Antibody substitutions against the glutaredoxin domain of rice monothiol glutaredoxin-S11

Target, the glutaredoxin domain from Oryza sativa subsp. japonica: KERLESLVNFSTVMAFIKGTPEEPKCGFSGKLVHILKQEKIPFSSFDILTDDEVRQGLKLLSNWPSYPQLYINGELVGGSDIVMEMHKSGELKKVLSEKGIVA

Starting antibody Fv: VH: QVQLVQSGAEVKKPGSSVKVSCKASGYTFTSYLISWVRQAPGQGLEYLGIILIFAGMANYNEKFKGRVTITADKSTSTAYMELSSLRSEDTAVYYCARASRGGLGRSYALDVWGQGTMVTVSS VL: DVVMTQSPLSLPVTLGQPASISCRSSQSVLQSGGITRLYWFQQRPGQSPRRLIYEISNRDSGVPDRFSGSGSGTDFTLKISRVEAEDVGVYYCMQEHRFLYTFGQGTKLEIK

Predicted complex (target, then binder):
């Protein structure tokens, strides 16, 4: 639990994905990464395929059953679908500007 | 007895790189973080960055981003800090220090320090 | 970015007298759960820094009880009730937020 909390809080914007930002291993992870790069949002990522303890533990910690998962200031924003809808509506950029993460 | 033992002093030319090691003992290396801090002669402490050992993830002070790389080798319980494109103002003692997040959100930041490694950059 | 400002930067003290060091942050360092990640370090001449105080007021093991920390919001204080010769050195406050550390400039404590 302490490991998972350290991981989700390691960066202001923290993405838990299958694969890496350079080589996403699933379409939903790819979509999330694309949105973050398109909006020029600085982020760190963790490839949950490399650590099953993290993969299973974050589902329990967040009460969120799937990946990707996006955290901002240590709080789960959601998965690919929720982040995609926030992106399309402009809400993602608005929230990040209000938190001082983007201009 | 928790201990961080660093590699020996280095003398470097401008434009080169230095890699300092930090060997941990007396605790479970992968349960903690290792931070790097430097101190130029007669100056205060300056944070360089930190690595979350089990994940292999590093974060850096923005001032040094692009020049500093922090890594770890779990099999030898050793953390490394590499600083590239050295300048004379990089002359300093470089410290590693242990950090962890305690229970209930508490932090035991920088509770154990290495002995320091003098890096001298001379033209 | 949080800036940590210490005063005084130089503190000459007579042996046996109290000393007080101030640390001010440019922003509140209060974190969730009401915990403030503010620390005090001592660096004796020629030595590595040593943590004295964690979370404002908790002394580390082996730290004499003449050292105490206090404060809230943006203002924090390290006090030494009776300065001893071994207390000579530089004292740093530090805040931590999401594993980003910011040190104050240091306060050099000297015996008059």
């Amino acid at each position: 639990k302490e490991r998972l909390e350290s991981l989700v809080n390691f960066s202001t914007v923290m993405a838990f994905i299958k694969g890496t930002p350079e080589e996403p291993k699933c379409g939903f992870s790819g979509k999330l990464v694309h949105i973050l790069k398109q909006e020029k949002i600085p982020f760190s990522s963790f490839d949950i395929l490399t650590d099953d303890e993290v993969r299973q533990g974050l589902k329990l910690l967040s009460n969120w059953p799937s990946y990707p998962q996006l955290y901002i200031n240590g709080e789960l924003v959601g998965g690919s679908d929720i982040v995609m809808e926030m992106h399309k509506s402009g809400e993602l950029k608005k929230v990040l500007s209000e938190k001082g993460i983007v201009a | 007895q928790v201990q961080l033992v660093q590699s020996g002093a280095e003398v470097k030319k401008p434009g080169s790189s230095v890699k300092v090691s930090c060997k941990a003992s007396g605790y479970t290396f992968t349960s903690y973080l290792i931070s790097w801090v430097r101190q130029a002669p007669g100056q205060g402490l300056e944070y360089l960055g930190i690595i979350l050992i089990f994940a292999g993830m590093a974060n850096y002070n923005e001032k040094f981003k692009g020049r500093v790389t922090i890594t770890a080798d779990k099999s030898t319980s050793t953390a490394y800090m590499e600083l590239s494109s050295l300048r004379s103002e990089d002359t300093a003692v470089y410290y590693c220090a242990r950090a962890s997040r305690g229970g209930l959100g508490r932090s035991y930041a920088l509770d154990v320090w290495g002995q320091g490694t003098m890096v001298t950059v001379s033209s | 970015d949080v800036v940590m400002t210490q005063s005084p930067l130089s503190l000459p003290v007579t042996l046996g007298q109290p000393a007080s060091i101030s640390c001010r942050s440019s922003q509140s360092v209060l974190q969730s759960g009401g915990i403030t990640r503010l620390y005090w370090f001592q660096q004796r001449p020629g030595q590595s820094p040593r943590r004295l105080i964690y979370e404002i007021s908790n002394r580390d093991s082996g730290v004499p009880d003449r050292f105490s920390g206090s404060g809230s919001g943006t203002d924090f204080t390290l006090k030494i009730s009776r300065v001893e010769a071994e207390d000579v050195g530089v004292y740093y406050c530090m805040q931590e937020h999401r594993f980003l550390y910011t040190f104050g400039q240091g306060t050099k404590l000297e015996i008059k």

The target site spanned an N-terminal helix (E2, R3, E5, S6, L7, N9), the following loop (F10, S11, T12), strand residues including M14 and F46, and a loop around N73. Numbering is sequential along each chain, not by an antibody scheme. All structures and outcomes were computed rather than measured, so read every binding effect as a prediction. The starting Fv, the first running best, could not be placed reliably on the target.

In step 1, heavy-chain F54→D in CDR-H2 was predicted to probably disfavor binding. It traded an aromatic ring for a small, charged carboxylate. Neither version had a dependable pose to explain the result, and F54 stayed.

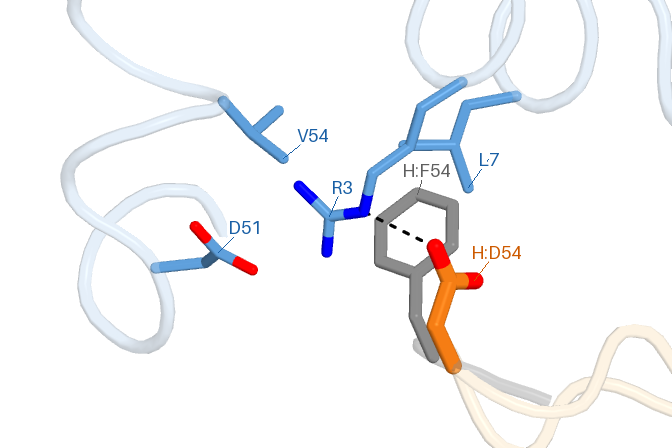
Heavy-chain F54→D, with the old side chain gray, the new one orange, and target R3, L7, D51 and V54 blue. Only one of the repeated predictions is pictured each time, with dashes for its possible hydrogen bonds; only those that persist from model to model count as bonds in the text.

Swapped into the running best in step 2, heavy-chain A55→V probably impaired predicted binding. Valine added branched bulk to CDR-H2, but with the pose unresolved, no clash could be established. Alanine was kept.

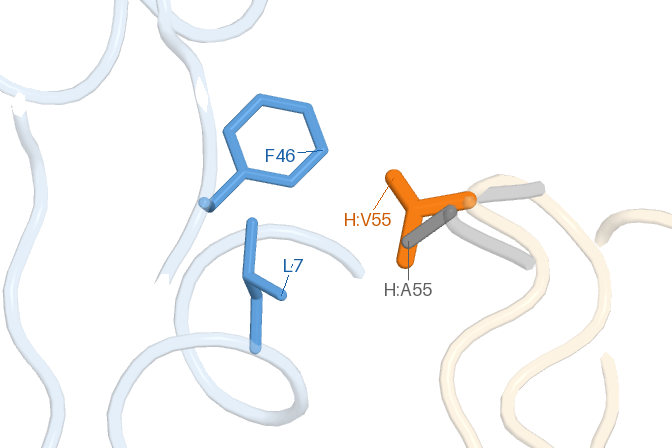
Heavy-chain A55→V with target L7 and F46.

Bottom line on step 3, heavy-chain L33→F with heavy-chain N59→M: poorer predicted binding. The pair enlarged a CDR-H1 side chain and removed a CDR-H2 amide. There were no trustworthy contacts to interpret, and both were dropped.

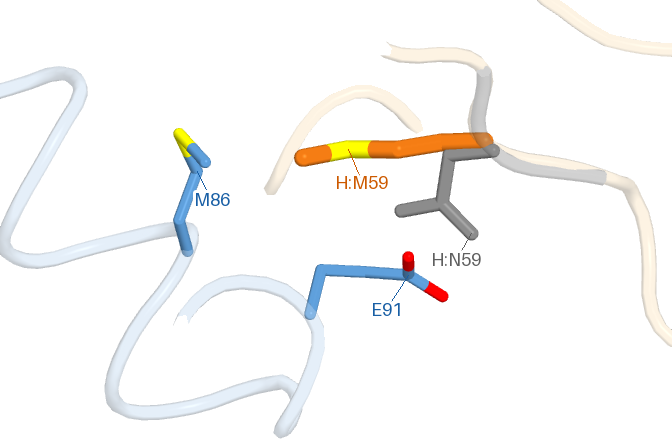
Heavy-chain N59→M with target M86 and E91, the old binder overlaid on the new pose.

In step 4, heavy-chain M57→V in CDR-H2 and light-chain F99→Q in CDR-L3 were together predicted to disfavor binding. Both reduced nonpolar surface, which may have mattered, but placement remained uncertain. The starting Fv stayed the running best.

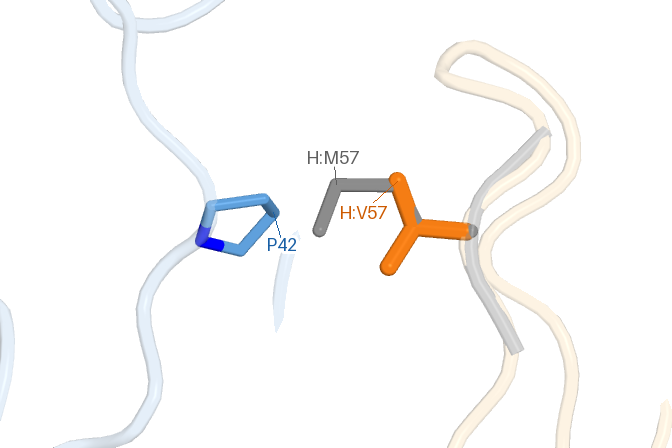
Heavy-chain M57→V with target P42, the old binder overlaid on the new pose.

Introduced in step 5, heavy-chain G102→N boosted predicted binding and was carried forward. The new CDR-H3 asparagine only grazed target E2, which hardly explained the gain, though replacing a flexible glycine may have steadied the loop. A credible pose now emerged. Heavy-chain M57 lay against target F10 and M14, light-chain F99 against target S6 and F10, and light-chain R98 hydrogen-bonded to target N9 and N73.

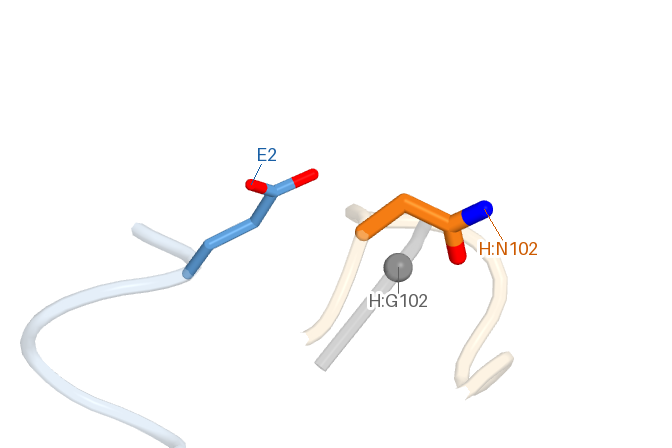
Heavy-chain G102→N with target E2.

Bottom line on step 6, heavy-chain G103→N: predicted binding essentially unaffected. The glycine backbone had hydrogen-bonded to target E2, whereas asparagine merely brushed that residue. Meanwhile, heavy-chain M57 gained packing against target S44, S45 and F46. The loss and gain may have cancelled out, and the substitution was not kept.

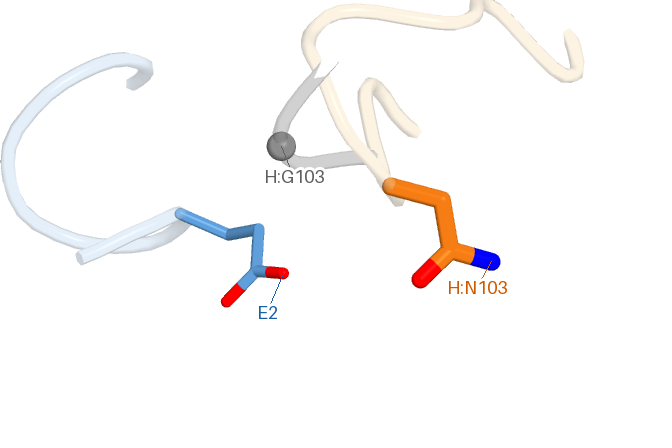
Heavy-chain G103→N with target E2.

In step 7, heavy-chain M57→L with light-chain R98→Q was predicted to disfavor binding. The flexible methionine had rested on target F10 and M14, while the CDR-L3 arginine had bridged target N9 and N73. With a branched leucine and a shorter, neutral glutamine, the pose became unreliable. Either change could have been responsible, and neither was retained.

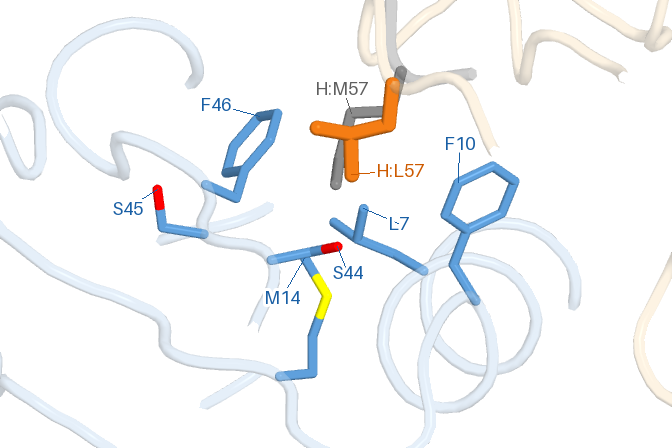
Heavy-chain M57→L with target L7, F10, M14 and F46.

Swapped in for step 8, heavy-chain A58→W and light-chain R98→L impaired predicted binding. The alanine had only skimmed target F10, and tryptophan demanded far more room. Leucine could not reproduce the arginine's hydrogen bonds to target N9 and N73. No clear pose remained to distinguish these explanations, and the pair was discarded.

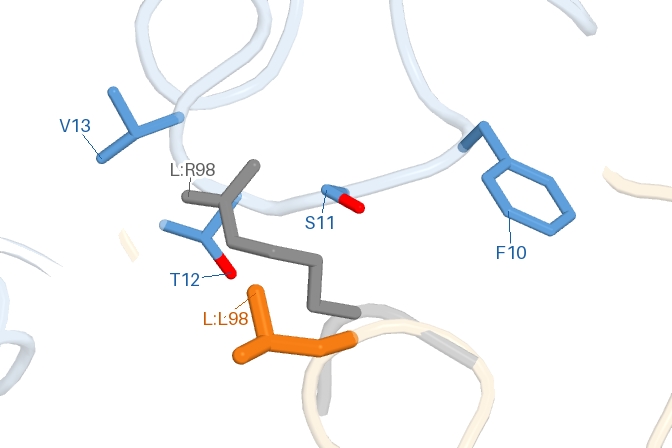
Light-chain R98→L with target F10, S11, T12 and V13, the old binder overlaid on the new pose.

Bottom line on step 9, heavy-chain N59→R plus light-chain R98→Q: poorer predicted binding. Heavy-chain N59 had both packed against target F10 and hydrogen-bonded to its backbone, a geometry that a long arginine might struggle to match. However, the light-chain links to target N9 and N73 were also at stake, and the variant had no dependable pose. The running best stood.

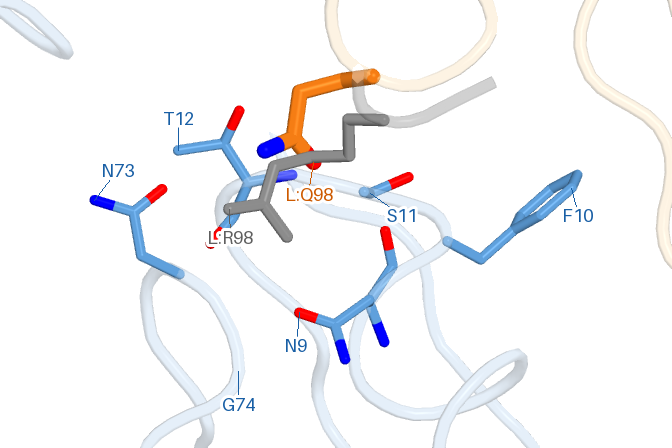
Light-chain R98→Q with target N9, F10, S11, T12 and N73.

In step 10, heavy-chain A58→E within CDR-H2 was predicted to disfavor binding. Although alanine had made only glancing contact with target F10, glutamate left the complex without a reliable pose. A negative charge beside that hydrophobic patch may have been costly to shield from water. Alanine stayed.

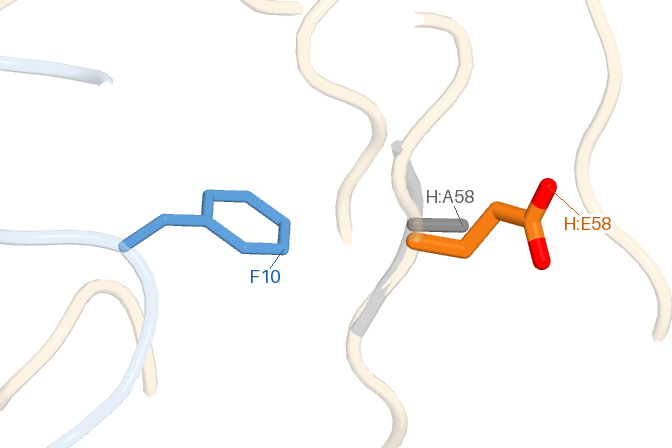
Heavy-chain A58→E with target F10.

Swapped into the running best in step 11, light-chain F99→Y did not appreciably alter predicted binding. Phenylalanine had packed against target S6 and F10, while tyrosine, with its added hydroxyl, kept only F10. Heavy-chain M57, N59 and R101 gained contacts with target L7, S11 and S6, respectively. In exchange, heavy-chain F54 left target L7, heavy-chain A55 left target F46, and light-chain R98 lost its hydrogen bond to target N9. This looked like an even trade, and it was not adopted.

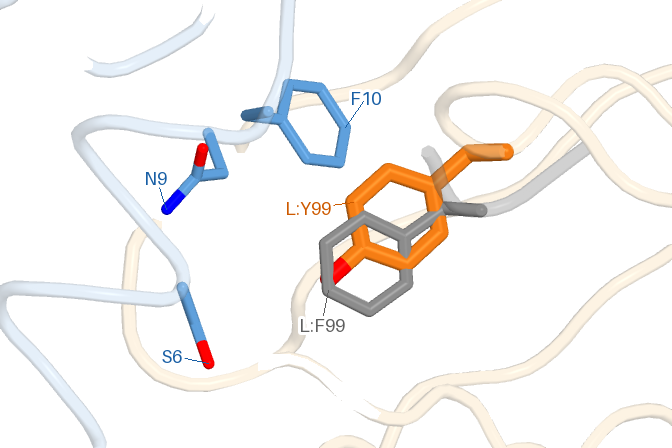
Light-chain F99→Y with target S6, N9 and F10.

Bottom line on step 12, heavy-chain G103→T with light-chain R98→F: improved predicted binding. Threonine exchanged glycine's backbone hydrogen bond to target E2 for packing against target K1 and E2. Phenylalanine gave up arginine's hydrogen bonds but spread across target N9, S11, T12 and N73. Elsewhere, heavy-chain T30 gained a hydrogen bond to target R3, and light-chain F99 lost its packing on target S6.

Broader packing plausibly outweighed the lost bonds, since even polar residues offer a ring surfaces to lie against. Neither substitution was tested alone, so the credit belonged to the pair, and both entered the running best.

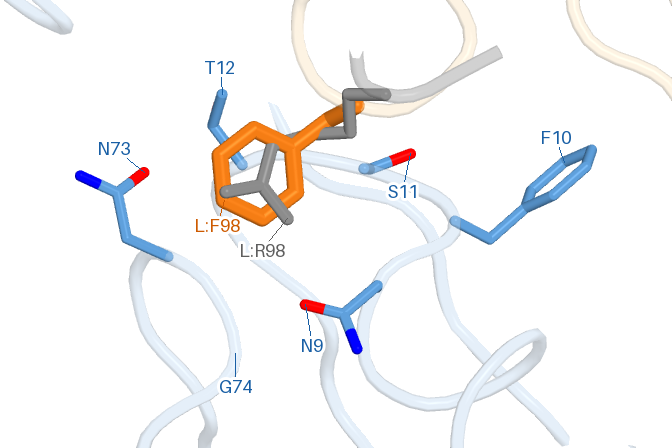
Light-chain R98→F with target N9, S11, T12 and N73.

In step 13, light-chain F98→H within CDR-L3 was predicted to disfavor binding. Histidine still lay against target T12 and N73, and it added hydrogen bonds to target N73 and the N9 backbone. However, it no longer packed against target N9 or S11, and light-chain F99 lost target N9 while regaining S6. This single change suggested that coverage by a larger, nonpolar ring was worth more here than extra hydrogen bonds. Phenylalanine was kept.

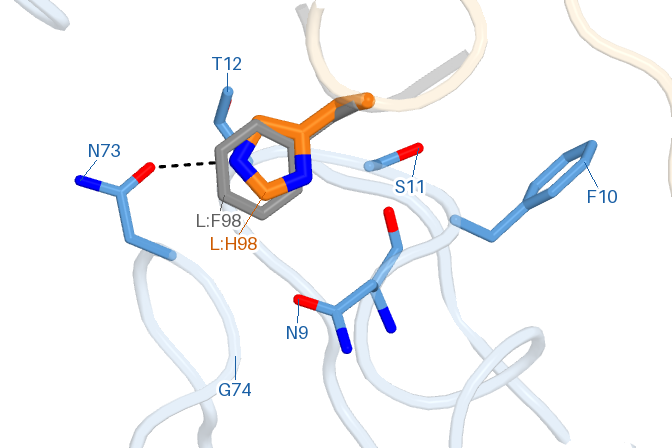
Light-chain F98→H with target N9, S11, T12 and N73.

Introduced in step 14, heavy-chain A58→F left predicted binding about the same. The ring only grazed target F10, as alanine had. Heavy-chain R101 gained hydrogen bonds to target S6 and N9, and light-chain F99 picked up target S6, but heavy-chain N59 lost its bond to the target F10 backbone and light-chain F98 slipped off target N9. The bulk seemed tolerated without being useful, and it was not carried forward.

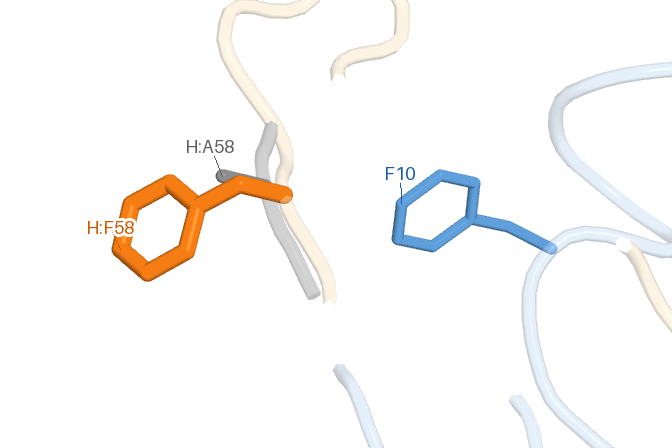
Heavy-chain A58→F with target F10.

Bottom line on step 15, heavy-chain A55→M with light-chain F98→N: much poorer predicted binding. The small alanine had sat against target F46, and the ring had covered target N9, S11, T12 and N73. The variant could not be placed with confidence. Crowding by methionine, loss of the ring, or both could have caused the drop, and the pair was rejected.

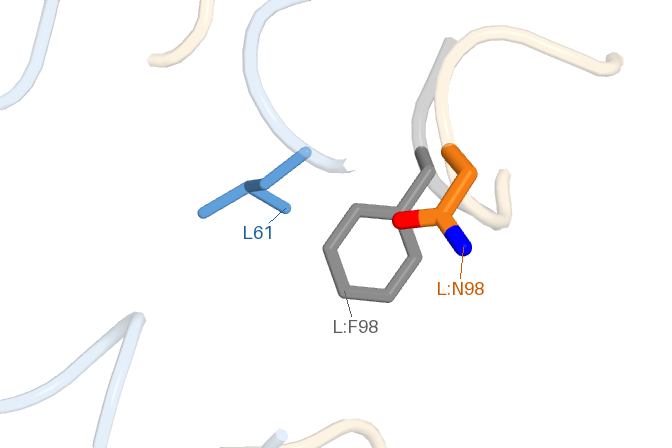
Light-chain F98→N with target L61, the old binder overlaid on the new pose.

In step 16, light-chain S32→L in CDR-L1 was predicted to disfavor binding. Serine had lightly touched target N9 and N73, while leucine brushed only N73. Heavy-chain R101 and L104 gained contacts with target E2 and E5, respectively, but heavy-chain N59 lost its bond to the target F10 backbone and light-chain F98 lost target N9. The same losses had been tolerated in step 14, so they were an incomplete explanation. Perhaps leucine also suited this polar edge poorly. Serine stayed.

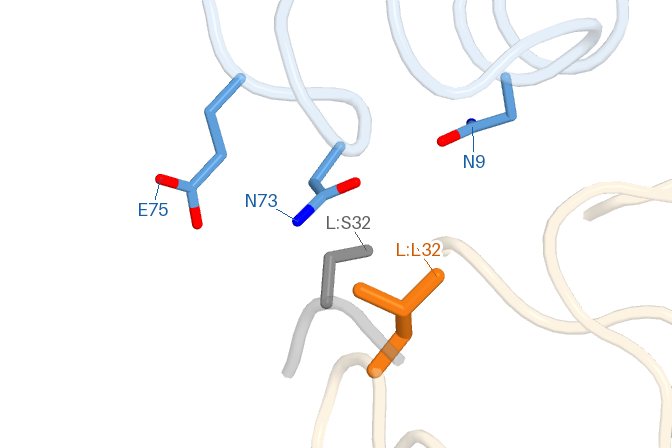
Light-chain S32→L with target N9, N73 and E75.

Swapped into the running best in step 17, heavy-chain L104→S and light-chain L100→R boosted predicted binding, and both were kept. The heavy-chain leucine had skimmed target E5, and serine made no lasting contact. The light-chain leucine had lacked a steady partner, and arginine just reached target F10 and S11. Such faint contacts did not explain the gain. Replacing poorly buried hydrophobic side chains may have helped, but the two effects were not separated.

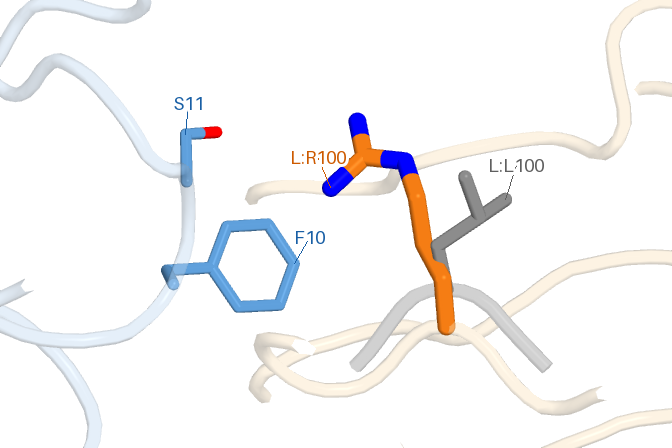
Light-chain L100→R with target F10 and S11.

Bottom line on step 18, heavy-chain M57→F with heavy-chain N102→H: much poorer predicted binding. Phenylalanine kept target F10 but exchanged target M14 for L7 and F46, while histidine grazed target E2 and E5 just as asparagine had. Heavy-chain A55 lost target F46, and heavy-chain N59 lost its bond to the target F10 backbone. New contacts from heavy-chain R101 to target E5 and from light-chain S32 to target N73 and E75 did not compensate. The rigid ring may have displaced its CDR-H2 neighbors, although the histidine could also have contributed. Neither was kept.

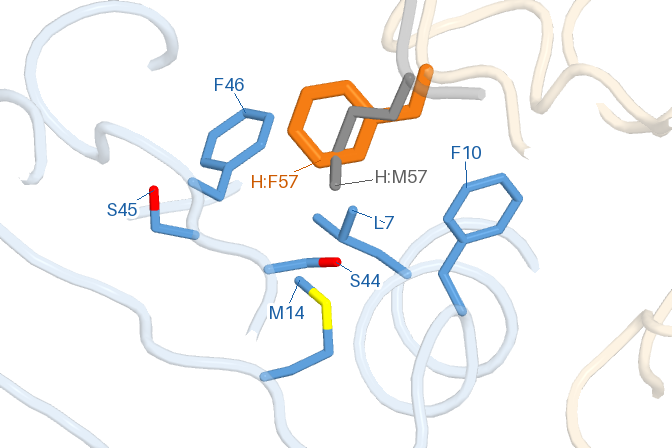
Heavy-chain M57→F with target L7, F10, M14 and F46.

In step 19, heavy-chain F54→D with light-chain F98→Q was predicted to strongly disfavor binding. The heavy-chain ring had rested on target R3 and L7, and the light-chain ring on target N9, S11, T12 and N73. The polar replacements left no reliable pose, plausibly because aromatic packing disappeared from both sides of the interface at once. The running best was unchanged.

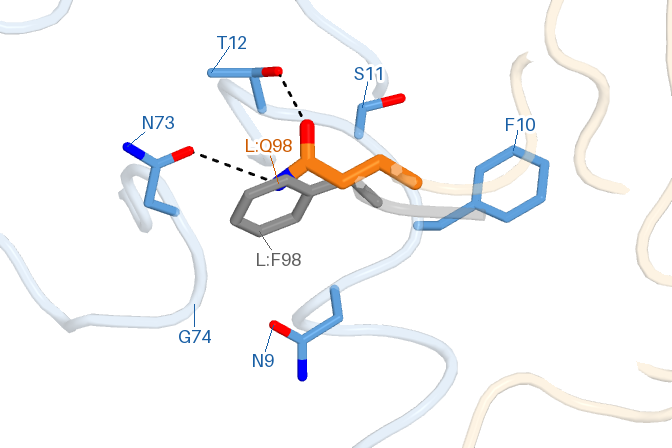
Light-chain F98→Q with target N9, S11, T12 and N73.

The overall best was the design from step 17, carrying heavy-chain G102→N, G103→T and L104→S with light-chain R98→F and L100→R. It was predicted to bind far better than the start, with moderate confidence in the modeled interface.

Its sequence: VH: QVQLVQSGAEVKKPGSSVKVSCKASGYTFTSYLISWVRQAPGQGLEYLGIILIFAGMANYNEKFKGRVTITADKSTSTAYMELSSLRSEDTAVYYCARASRNTSGRSYALDVWGQGTMVTVSS VL: DVVMTQSPLSLPVTLGQPASISCRSSQSVLQSGGITRLYWFQQRPGQSPRRLIYEISNRDSGVPDRFSGSGSGTDFTLKISRVEAEDVGVYYCMQEHFFRYTFGQGTKLEIK

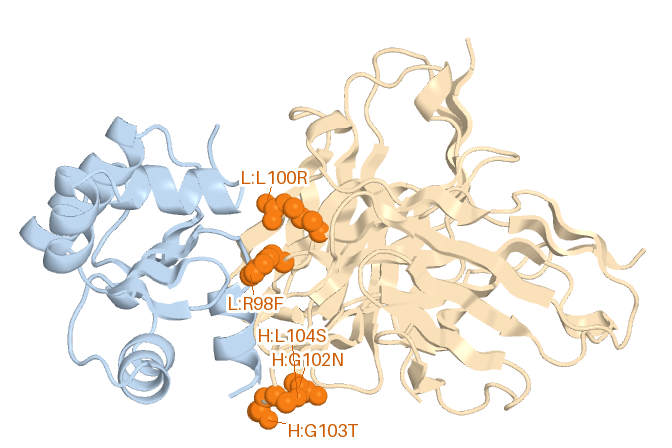
The whole final complex, with the target pale blue, the binder pale orange and side chains that differ from the start as orange spheres.

Taken together, the predictions favored a binder that surrounded target F10 with hydrophobic side chains, here heavy-chain L33, I50, L52 and M57 and light-chain F99. The preferred heavy-chain CDR-H2 had an aromatic ring at 54 against target R3 and L7, a small residue at 55 against target F46, a flexible methionine at 57 reaching target M14, and an asparagine at 59 bonding to target S11 and the F10 backbone. These preferences rested largely on modeled contacts and on paired or uncertain results. Heavy-chain T30 and R101 added hydrogen bonds to target R3 and N9, respectively.

Single substitutions gave clearer support for asparagine over glycine at heavy-chain 102, and for phenylalanine over histidine at light-chain 98, where the ring covered target N9, S11, T12 and N73. Threonine at heavy-chain 103, against target K1, and polar residues at heavy-chain 104 and light-chain 100 were favored only as parts of pairs. The predictions argued against acidic residues at heavy-chain 58 and probably 54, extra bulk at heavy-chain 55, leucine at light-chain 32, and trading the light-chain F98 ring for a polar side chain, even one that added hydrogen bonds.